Student: The target is a bacterial type II toxin-antitoxin system HicB family antitoxin.

Target sequence: MIYAYPCELKPDEDGGLVALFPDVPEAITGGKDRTEALTMAEDALATALVGYVHAQWEIPTPSQPGASQELVAVPTVLAAKLALYSAMREQRISSGELANRLRISESAVQKLIDSERNSPIAQVQKALQVVGRSMMVEVNAVRESERRREPASSPGDKNADTNYV

Starting binder: MDKELDKKVDEAVEEVFKELKKKKSTTVTIKTKSPFALVYFLLGRKLKKRNKELKNYQVAIVSNETSEKDNGLRTITFKFKRIKN

Predicted structure:
């Protein structure tokens, strides 16, 4: 599964844009222009999908983008953690069982499976491997207007244990 | 699911839809110890449900600001706008 979701940009009444995700309807945001709207959309998408984890719901499967829709990728470490969550949920693997497979403490697993904490990608990849998942990385060209945009912060992308988006 | 949080979110959504009948945008503040992502998710779900009842516009969250006290209590202010269909 590729964690990139179709996004629709629609004009708002104030001359800005609203970003909507048909597959993740909880992620509704906007901006003054296309660049800001897409930056806010990445953040809203990430935040909404972390909400699915908190609710213990299945992560929505991305649809194919229509001709006028733009793909918005989930931040890489979060996407890997969502894949881990989905694999554990599907296979009914507990944090204790994951800890046994990885030969680490359950408290270390709790940090690893926490969608709001940042983790080294290699640690998440190892956890995916012990639940029968391998990662592949796809890198695509971006539009010229997006080359200098700061990526959205993942929840828990701070050194302190704060849960701001 | 926290029933107190769910009630706060319901009340916020009712206020938002009431205000947006008159205004182009409005803000609502929620105080909670719940994770921000859970609050955002619950708001989005209730907006989706209410937006299905509308013909001419949808309501969307367009920004937020959060502050947190030392005890983990968050004050989250969300801004909402009408989006013409």
């Amino acid at each position: 599964m590729i964690y990139a979701y179709p996004c629709e940009l629609k004009p708002d009444e104030d001359g800005g844009l609203v970003a909507l995700f048909p597959d993740v309807p909880e992620a509704i945001t906007g901006g003054k222009d296309r660049t800001e709207a897409l930056t806010m959309a990445e953040d809203a998408l990430a935040t909404a999908l972390v909400g699915y984890v908190h609710a213990q719901w299945e992560i929505p499967t991305p649809s194919q983008p229509g001709a006028s829709q733009e793909l918005v990728a989930v931040p890489t470490v979060l996407a890997a953690k969502l894949a881990l969550y989905s694999a554990m949920r599907e296979q009914r693997i507990s944090s204790g069982e994951l800890a046994n497979r990885l030969r680490i403490s359950e408290s270390a697993v709790q940090k690893l499976i926490d969608s709001e904490r940042n983790s080294p990608i290699a640690q998440v990849q190892k956890a995916l491997q012990v639940v029968g998942r391998s990662m592949m990385v796809e890198v695509n060209a971006v539009r010229e207007s997006e080359r200098r945009r700061e990526p959205a912060s993942s929840p828990g992308d701070k050194n302190a244990d704060t849960n701001y988006v | 699911m926290d029933k107190e949080l769910d009630k706060k979110v319901d009340e916020a959504v009712e206020e938002v839809f009431k205000e947006l009948k008159k205004k182009k945008s409005t803000t609502v503040t929620i105080k909670t110890k719940s994770p921000f992502a859970l609050v955002y998710f619950l708001l989005g779900r209730k907006l989706k449900k209410r937006n299905k009842e509308l013909k001419n516009y949808q309501v969307a969250i367009v920004s937020n600001e959060t502050s947190e006290k030392d005890n983990g209590l968050r004050t989250i202010t969300f801004k909402f706008k009408r989006i013409k269909n």

All structures and outcomes here come from computation rather than experiment.

What does p.Lys21Glu do to the binder in the first round?

Tutor: Predicted affinity stays about the same. Position 21, in the binder's first helix, makes no lasting target contact with either side chain, which probably explains why reversing its charge matters so little. The starting design remains the baseline.

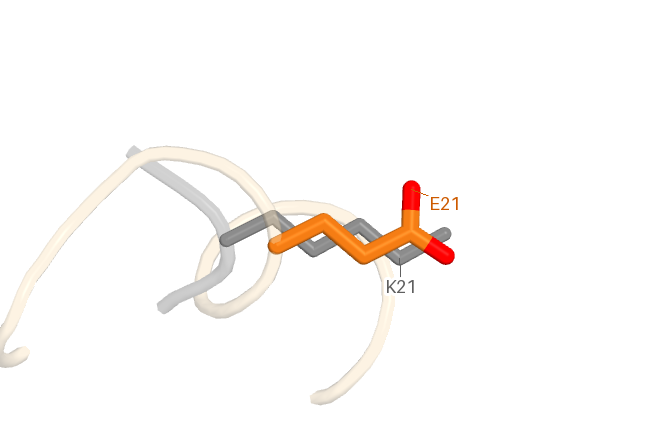
The p.Lys21Glu swap, with the old side chain gray and the new one orange; target residues, blue in close-ups, are too distant to appear here. In every panel, a dashed line is a polar contact in that particular model; the text counts only contacts that most of the models share.

Student: What about p.Asn64Ala?

Tutor: It comes out ahead in the prediction and becomes the baseline. Neither asparagine nor alanine at this site on the binder's second strand holds a steady contact with the target, so the contacts don't explain the gain.

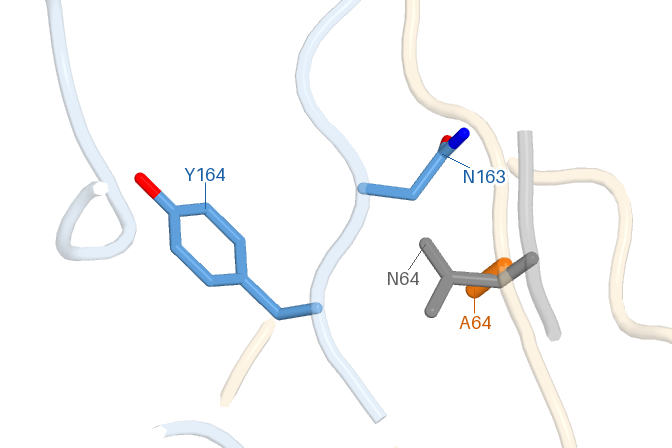
The p.Asn64Ala swap near target Asn163 and Tyr164.

Student: How do p.Tyr40Trp, p.Gly44Arg and p.Lys84Asp fare together?

Tutor: Predicted affinity decreases sharply, and they are dropped. In the baseline's second helix, Tyr40 hydrogen-bonds to the backbone of target Ile28 and rests against target Thr47 and Ala48, while Gly44 grazes target Glu26. On the third strand, Lys84 meets target Glu13. The variant cannot be placed reliably. Bulkier helix residues may crowd the interface, but no single swap can be blamed.

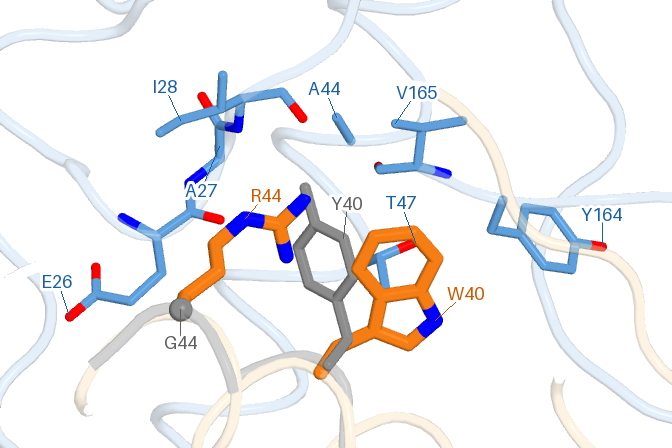
The p.Tyr40Trp and p.Gly44Arg swaps laid onto the baseline pose, with target Glu26, Ile28, Ala44 and Thr47.

Student: And p.Thr66Ser?

Tutor: It comes out level in the prediction, so the baseline stands. Threonine on the binder's second strand only brushes target Ala160 and Asn163, and the smaller serine has no regular partner. Binder Tyr40 also loses its hydrogen bond to target Ile28, at no evident cost.

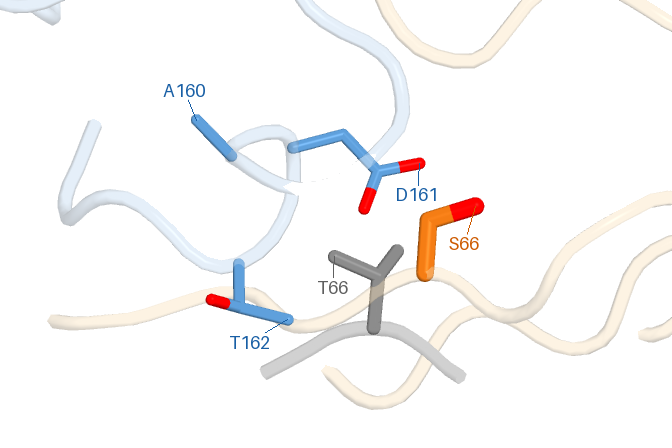
The p.Thr66Ser swap beside target Ala160, Asp161 and Thr162.

Student: What happens with p.Ala37Arg?

Tutor: It is predicted to weaken binding and is not kept. Arginine preserves this second-helix position's contacts with target Thr47 and Val50 and adds a salt bridge to target Glu116, but binder Phe36 loses its packing against target Thr47. The long side chain may cost its neighbor more than the charge pair returns.

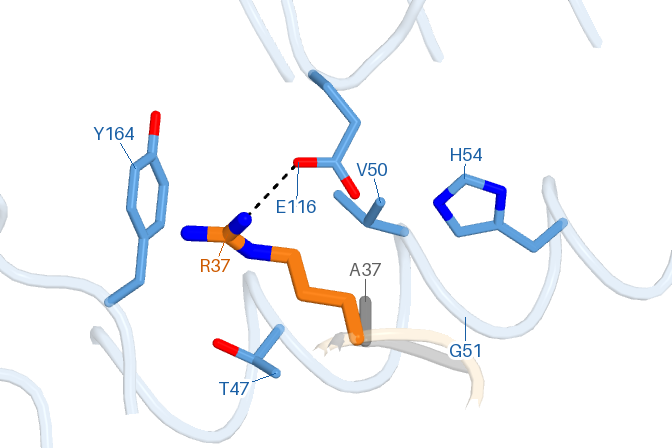
The p.Ala37Arg swap with target Thr47, Val50, His54 and Glu116.

Student: What does p.Lys81Arg do?

Tutor: It performs much like the baseline in silico, so lysine stays. From the binder's third strand, lysine forms salt bridges with target Asp12 and Asp14, whereas arginine pairs only with Asp12. A positive charge near this acidic patch may be enough.

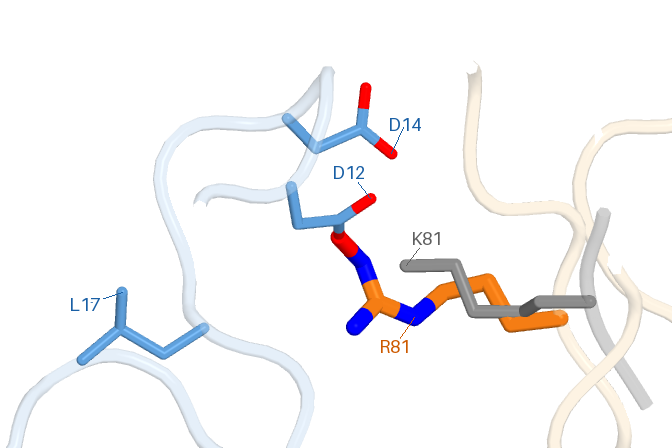
The p.Lys81Arg swap near target Asp12, Asp14 and Leu17.

Student: How does a round with p.Phe41Met, p.Thr66Ser and p.Ser67Val go?

Tutor: Predicted affinity hardly moves, and the baseline holds. In the binder's second helix, Phe41 lies against target Glu26, Gly51, Tyr52, Ala55 and Trp57. Methionine, hydrophobic but flexible, fills much the same site, trading target Ala55 for Ala48. Binder Ser66 and the loop residue Val67 make no lasting contact, and Tyr40 again loses its hydrogen bond.

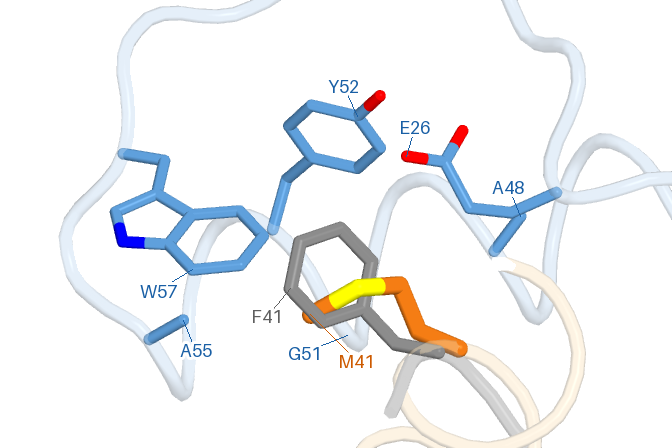
The p.Phe41Met swap among target Glu26, Ala48, Gly51, Tyr52, Ala55 and Trp57.

Student: And p.Lys24Asn with p.Glu65Tyr and p.Thr66Met?

Tutor: The prediction is roughly a tie, so none is adopted. The binder's loop residue 24 gives up faint contacts with target Glu13 and Asp14, and its second-strand residue 66 stops brushing target Ala160 and Asn163. Binder position 65 engages nothing steadily either way. Tyr40's hydrogen bond disappears here too.

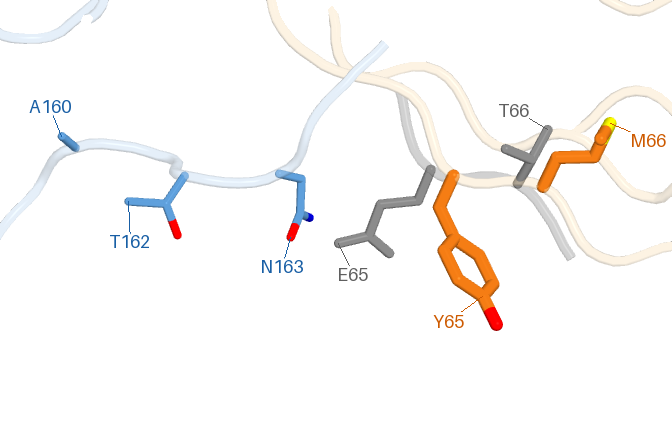
The p.Thr66Met and p.Glu65Tyr swaps near target Ala160, Thr162 and Asn163.

Student: What about p.Phe41Met, p.Lys48Ala and p.Thr66Ser?

Tutor: Predicted affinity increases greatly, and all three enter the baseline. Binder Met41 again reaches target Ala48 in place of Ala55. Further along the helix, the binder's own Ala48 touches target Pro25, as lysine did, while Ser66 grazes target Asp157.

The binder also shifts. Its Leu38 gains target Ala55, and the backbone of its Ile61 hydrogen-bonds to target Thr29 and the backbone of target Ile28. Binder Tyr40 loses its hydrogen bond and its contact with target Ala48.

Since the swaps at 41 and 66 appeared in neutral rounds, trimming Lys48 plausibly lets the second strand settle against the target, but that swap is not tested alone.

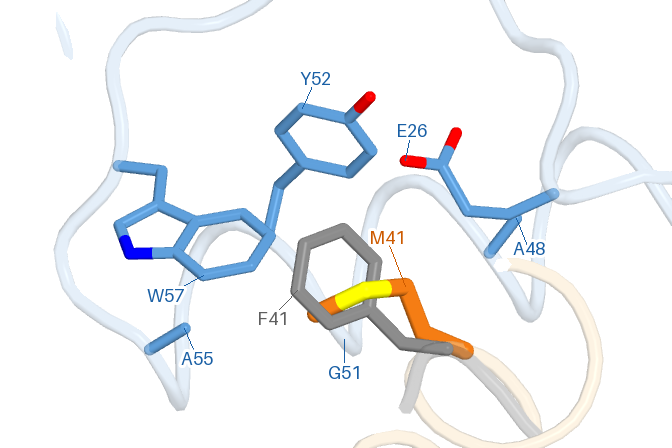
The p.Phe41Met swap with target Glu26, Ala48, Tyr52 and Trp57.

Student: How does p.Ser67Leu compare?

Tutor: It about matches the new baseline in silico and is left out. Neither side chain in this binder loop engages the target consistently, so leucine seems to have nothing to bury itself against.

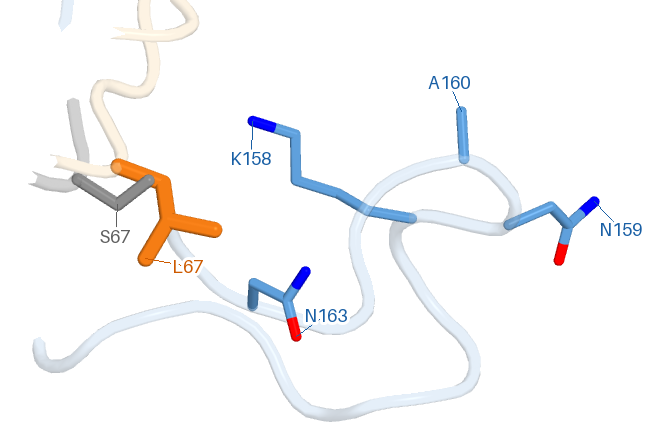
The p.Ser67Leu swap near target Lys158, Asn159, Ala160 and Asn163.

Student: What comes of p.Phe36Asn, p.Leu38Gln and p.Asn85Met?

Tutor: They come out far behind in the prediction and are discarded. In the binder's second helix, Phe36 leans on target Thr47 and Pro155, and Leu38 on target His54 and Ala55. Asn36 loses those contacts, Gln38 merely skims target His54, and binder Ala37, Tyr40 and Met41 each lose some packing. Terminal Met85 does settle against target Lys10. The polar replacements probably loosen the helix's hydrophobic face, though their effects aren't separated.

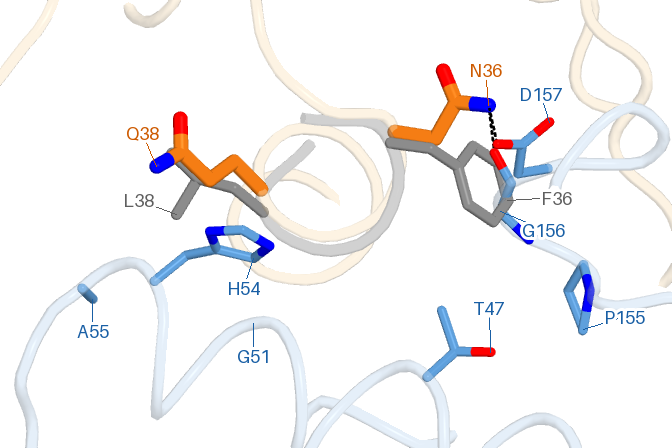
The p.Phe36Asn and p.Leu38Gln swaps with target Thr47, His54, Ala55 and Pro155.

Student: And p.Phe36Asp, p.Met41Phe and p.Ser63Gln?

Tutor: This set underperforms badly in silico, leaving the baseline unchanged. Binder Asp36 loses the ring's contacts, Phe41 returns to its earlier partners, and Gln63 gains a backbone-to-backbone hydrogen bond with target Tyr164. The pose moves, rearranging binder Tyr40's packing and parting binder Ala37 and Leu38 from target Thr47 and Ala55, respectively. Both rounds that remove Phe36 fare poorly, suggesting, without proving, that it matters.

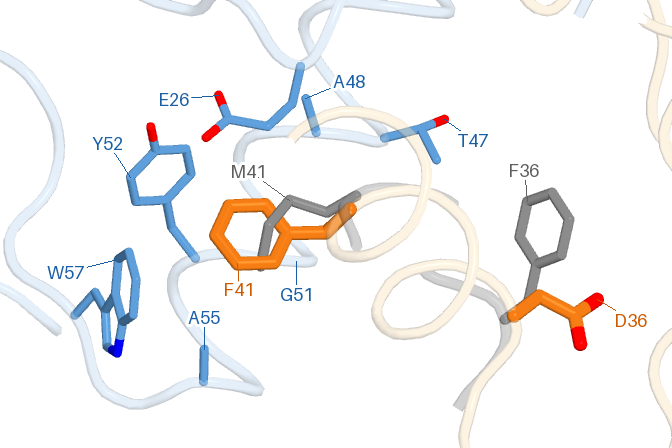
The p.Met41Phe and p.Phe36Asp swaps with target Glu26, Thr47, Tyr52 and Trp57.

Student: What about p.Leu38Pro, p.Gly44Glu and p.Ala64Ile?

Tutor: They are predicted to weaken binding severely and are dropped. In the baseline, Leu38 meets target His54 and Ala55, Gly44 lightly touches target Pro25, Glu26 and Ile28, and Ala64 now rests on target Pro155. The variant has no dependable pose, so causes are guesses: proline may distort the helix, and glutamate may crowd or repel target Glu26.

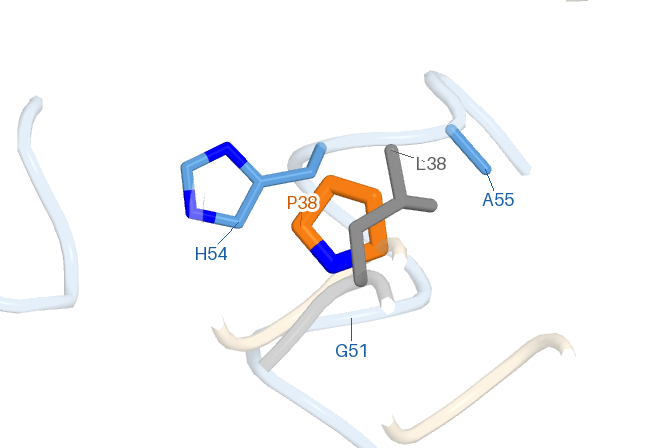
The p.Leu38Pro swap laid onto the baseline pose, with target Gly51, His54 and Ala55.

Student: What does p.Thr77Met change?

Tutor: Predicted affinity is essentially unchanged, and threonine stays. This site on the binder's third strand finds no steady target partner, even with the longer methionine.

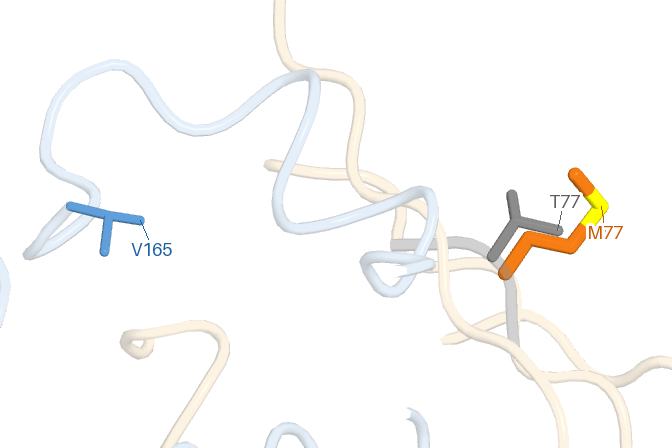
The p.Thr77Met swap near target Val165.

Student: And p.Ala60Ile?

Tutor: It is predicted to strengthen binding and joins the baseline. Alanine on the binder's second strand contacts target Ile28 and Thr29. Isoleucine keeps both and reaches target Val18, probably filling this largely hydrophobic patch better. Meanwhile, binder Lys81 loses its salt bridge to target Asp12, and binder Lys84's hydrogen bond with target Glu13 no longer joins two backbones.

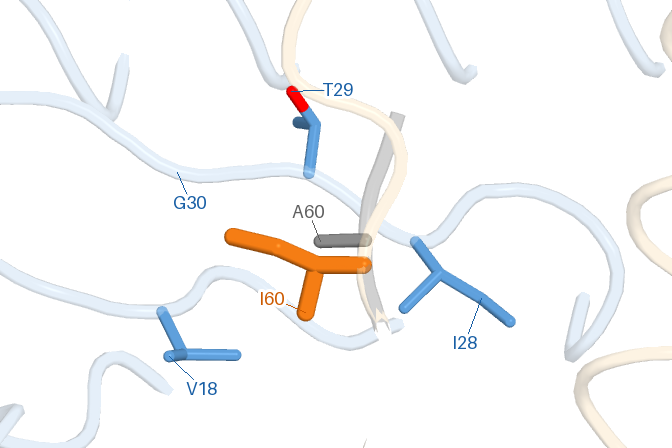
The p.Ala60Ile swap with target Val18, Ile28, Thr29 and Gly30.

Student: How does p.Lys24Leu fare?

Tutor: It runs about even in the prediction and is not carried forward. Lysine in this binder loop only grazes target Glu13, and leucine makes no lasting contact. Binder Lys84's hydrogen bond to that glutamate also goes, with no apparent penalty.

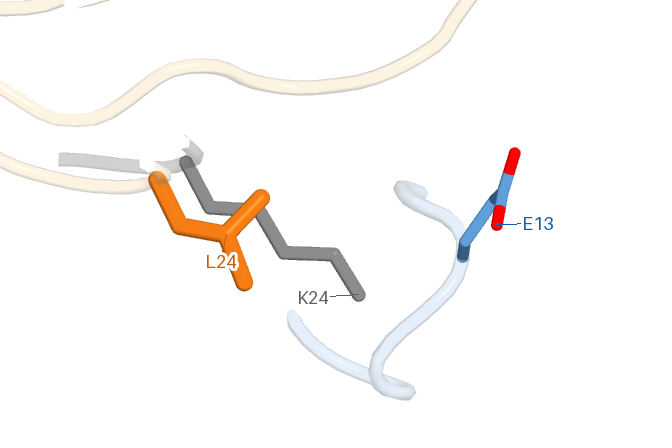
The p.Lys24Leu swap beside target Glu13.

Student: What happens with p.Met41Val?

Tutor: Predicted binding is about as strong as before, so methionine remains. Valine touches the same target residues: Glu26, Ala48, Gly51, Tyr52 and Trp57. Binder Tyr40 gains target Ala48 and binder Leu42 gains target Trp57, so neighbors may compensate for the shorter side chain.

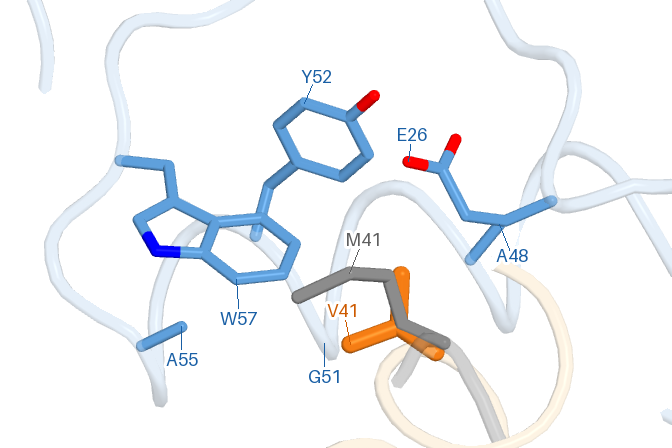
The p.Met41Val swap among target Glu26, Ala48, Gly51, Tyr52 and Trp57.

Student: And p.Arg45Tyr, p.Ile60Ala and p.Ala64Asn?

Tutor: Predicted affinity decreases steeply, and the baseline stays. In the binder's second helix, Tyr45 still lies against target Glu26 and Trp57 but cannot form arginine's salt bridge with Glu26. Binder Ala60 loses target Val18 and Thr29, and Asn64 loses faint contacts with the target's tail. Restored contacts, including binder Lys81's bridge to target Asp12, don't make up the difference. Because two earlier gains are reversed too, the cost of replacing Arg45 is unknown.

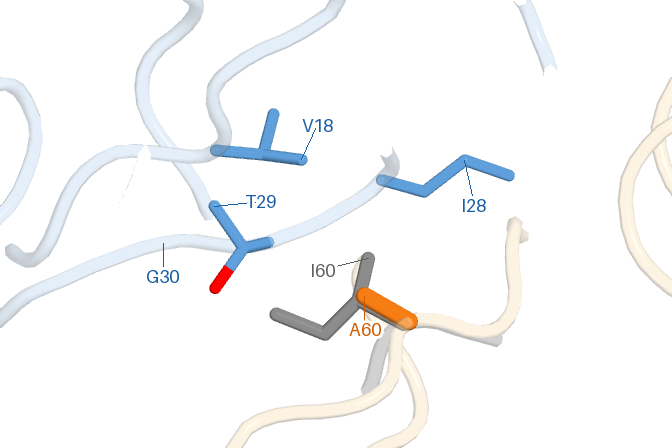
The p.Ile60Ala swap with target Val18, Ile28, Thr29 and Gly30.

Student: Which design is best overall?

Tutor: The one carrying p.Phe41Met, p.Lys48Ala, p.Ala60Ile, p.Asn64Ala and p.Thr66Ser. It far outperforms the start in silico, and its interface is predicted with confidence.

Its sequence: MDKELDKKVDEAVEEVFKELKKKKSTTVTIKTKSPFALVYMLLGRKLAKRNKELKNYQVIIVSAESSEKDNGLRTITFKFKRIKN

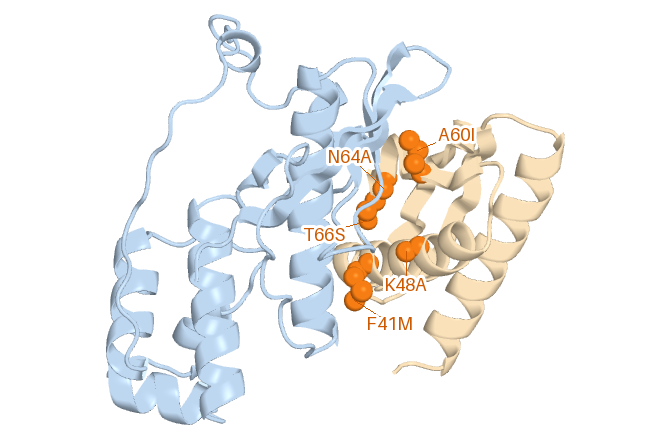
The whole final complex, with the target pale blue, the binder pale orange and side chains that differ from the start as orange spheres.

Student: What does this target want from a binder?

Tutor: The predictions favor a largely hydrophobic helix face, with binder Phe36, Ala37, Leu38, Tyr40 and Met41 covering the target from Ala44 to Trp57. Position 41 tolerates different nonpolar side chains, and small residues seem to suit 37, 44 and perhaps 48. On the binder's second strand, isoleucine is favored at 60, against target Val18, Ile28 and Thr29, beside the backbone hydrogen bonds of Ile61. Binder Ile83 also covers target Val18, while positive charges at binder 45 and 81 pair with target Glu26 and Asp14.

The predictions disfavor arginine at 37, despite its added salt bridge. Combined swaps also argue against polar residues at 36 and 38, proline in that helix, and extra bulk at 40 and 44.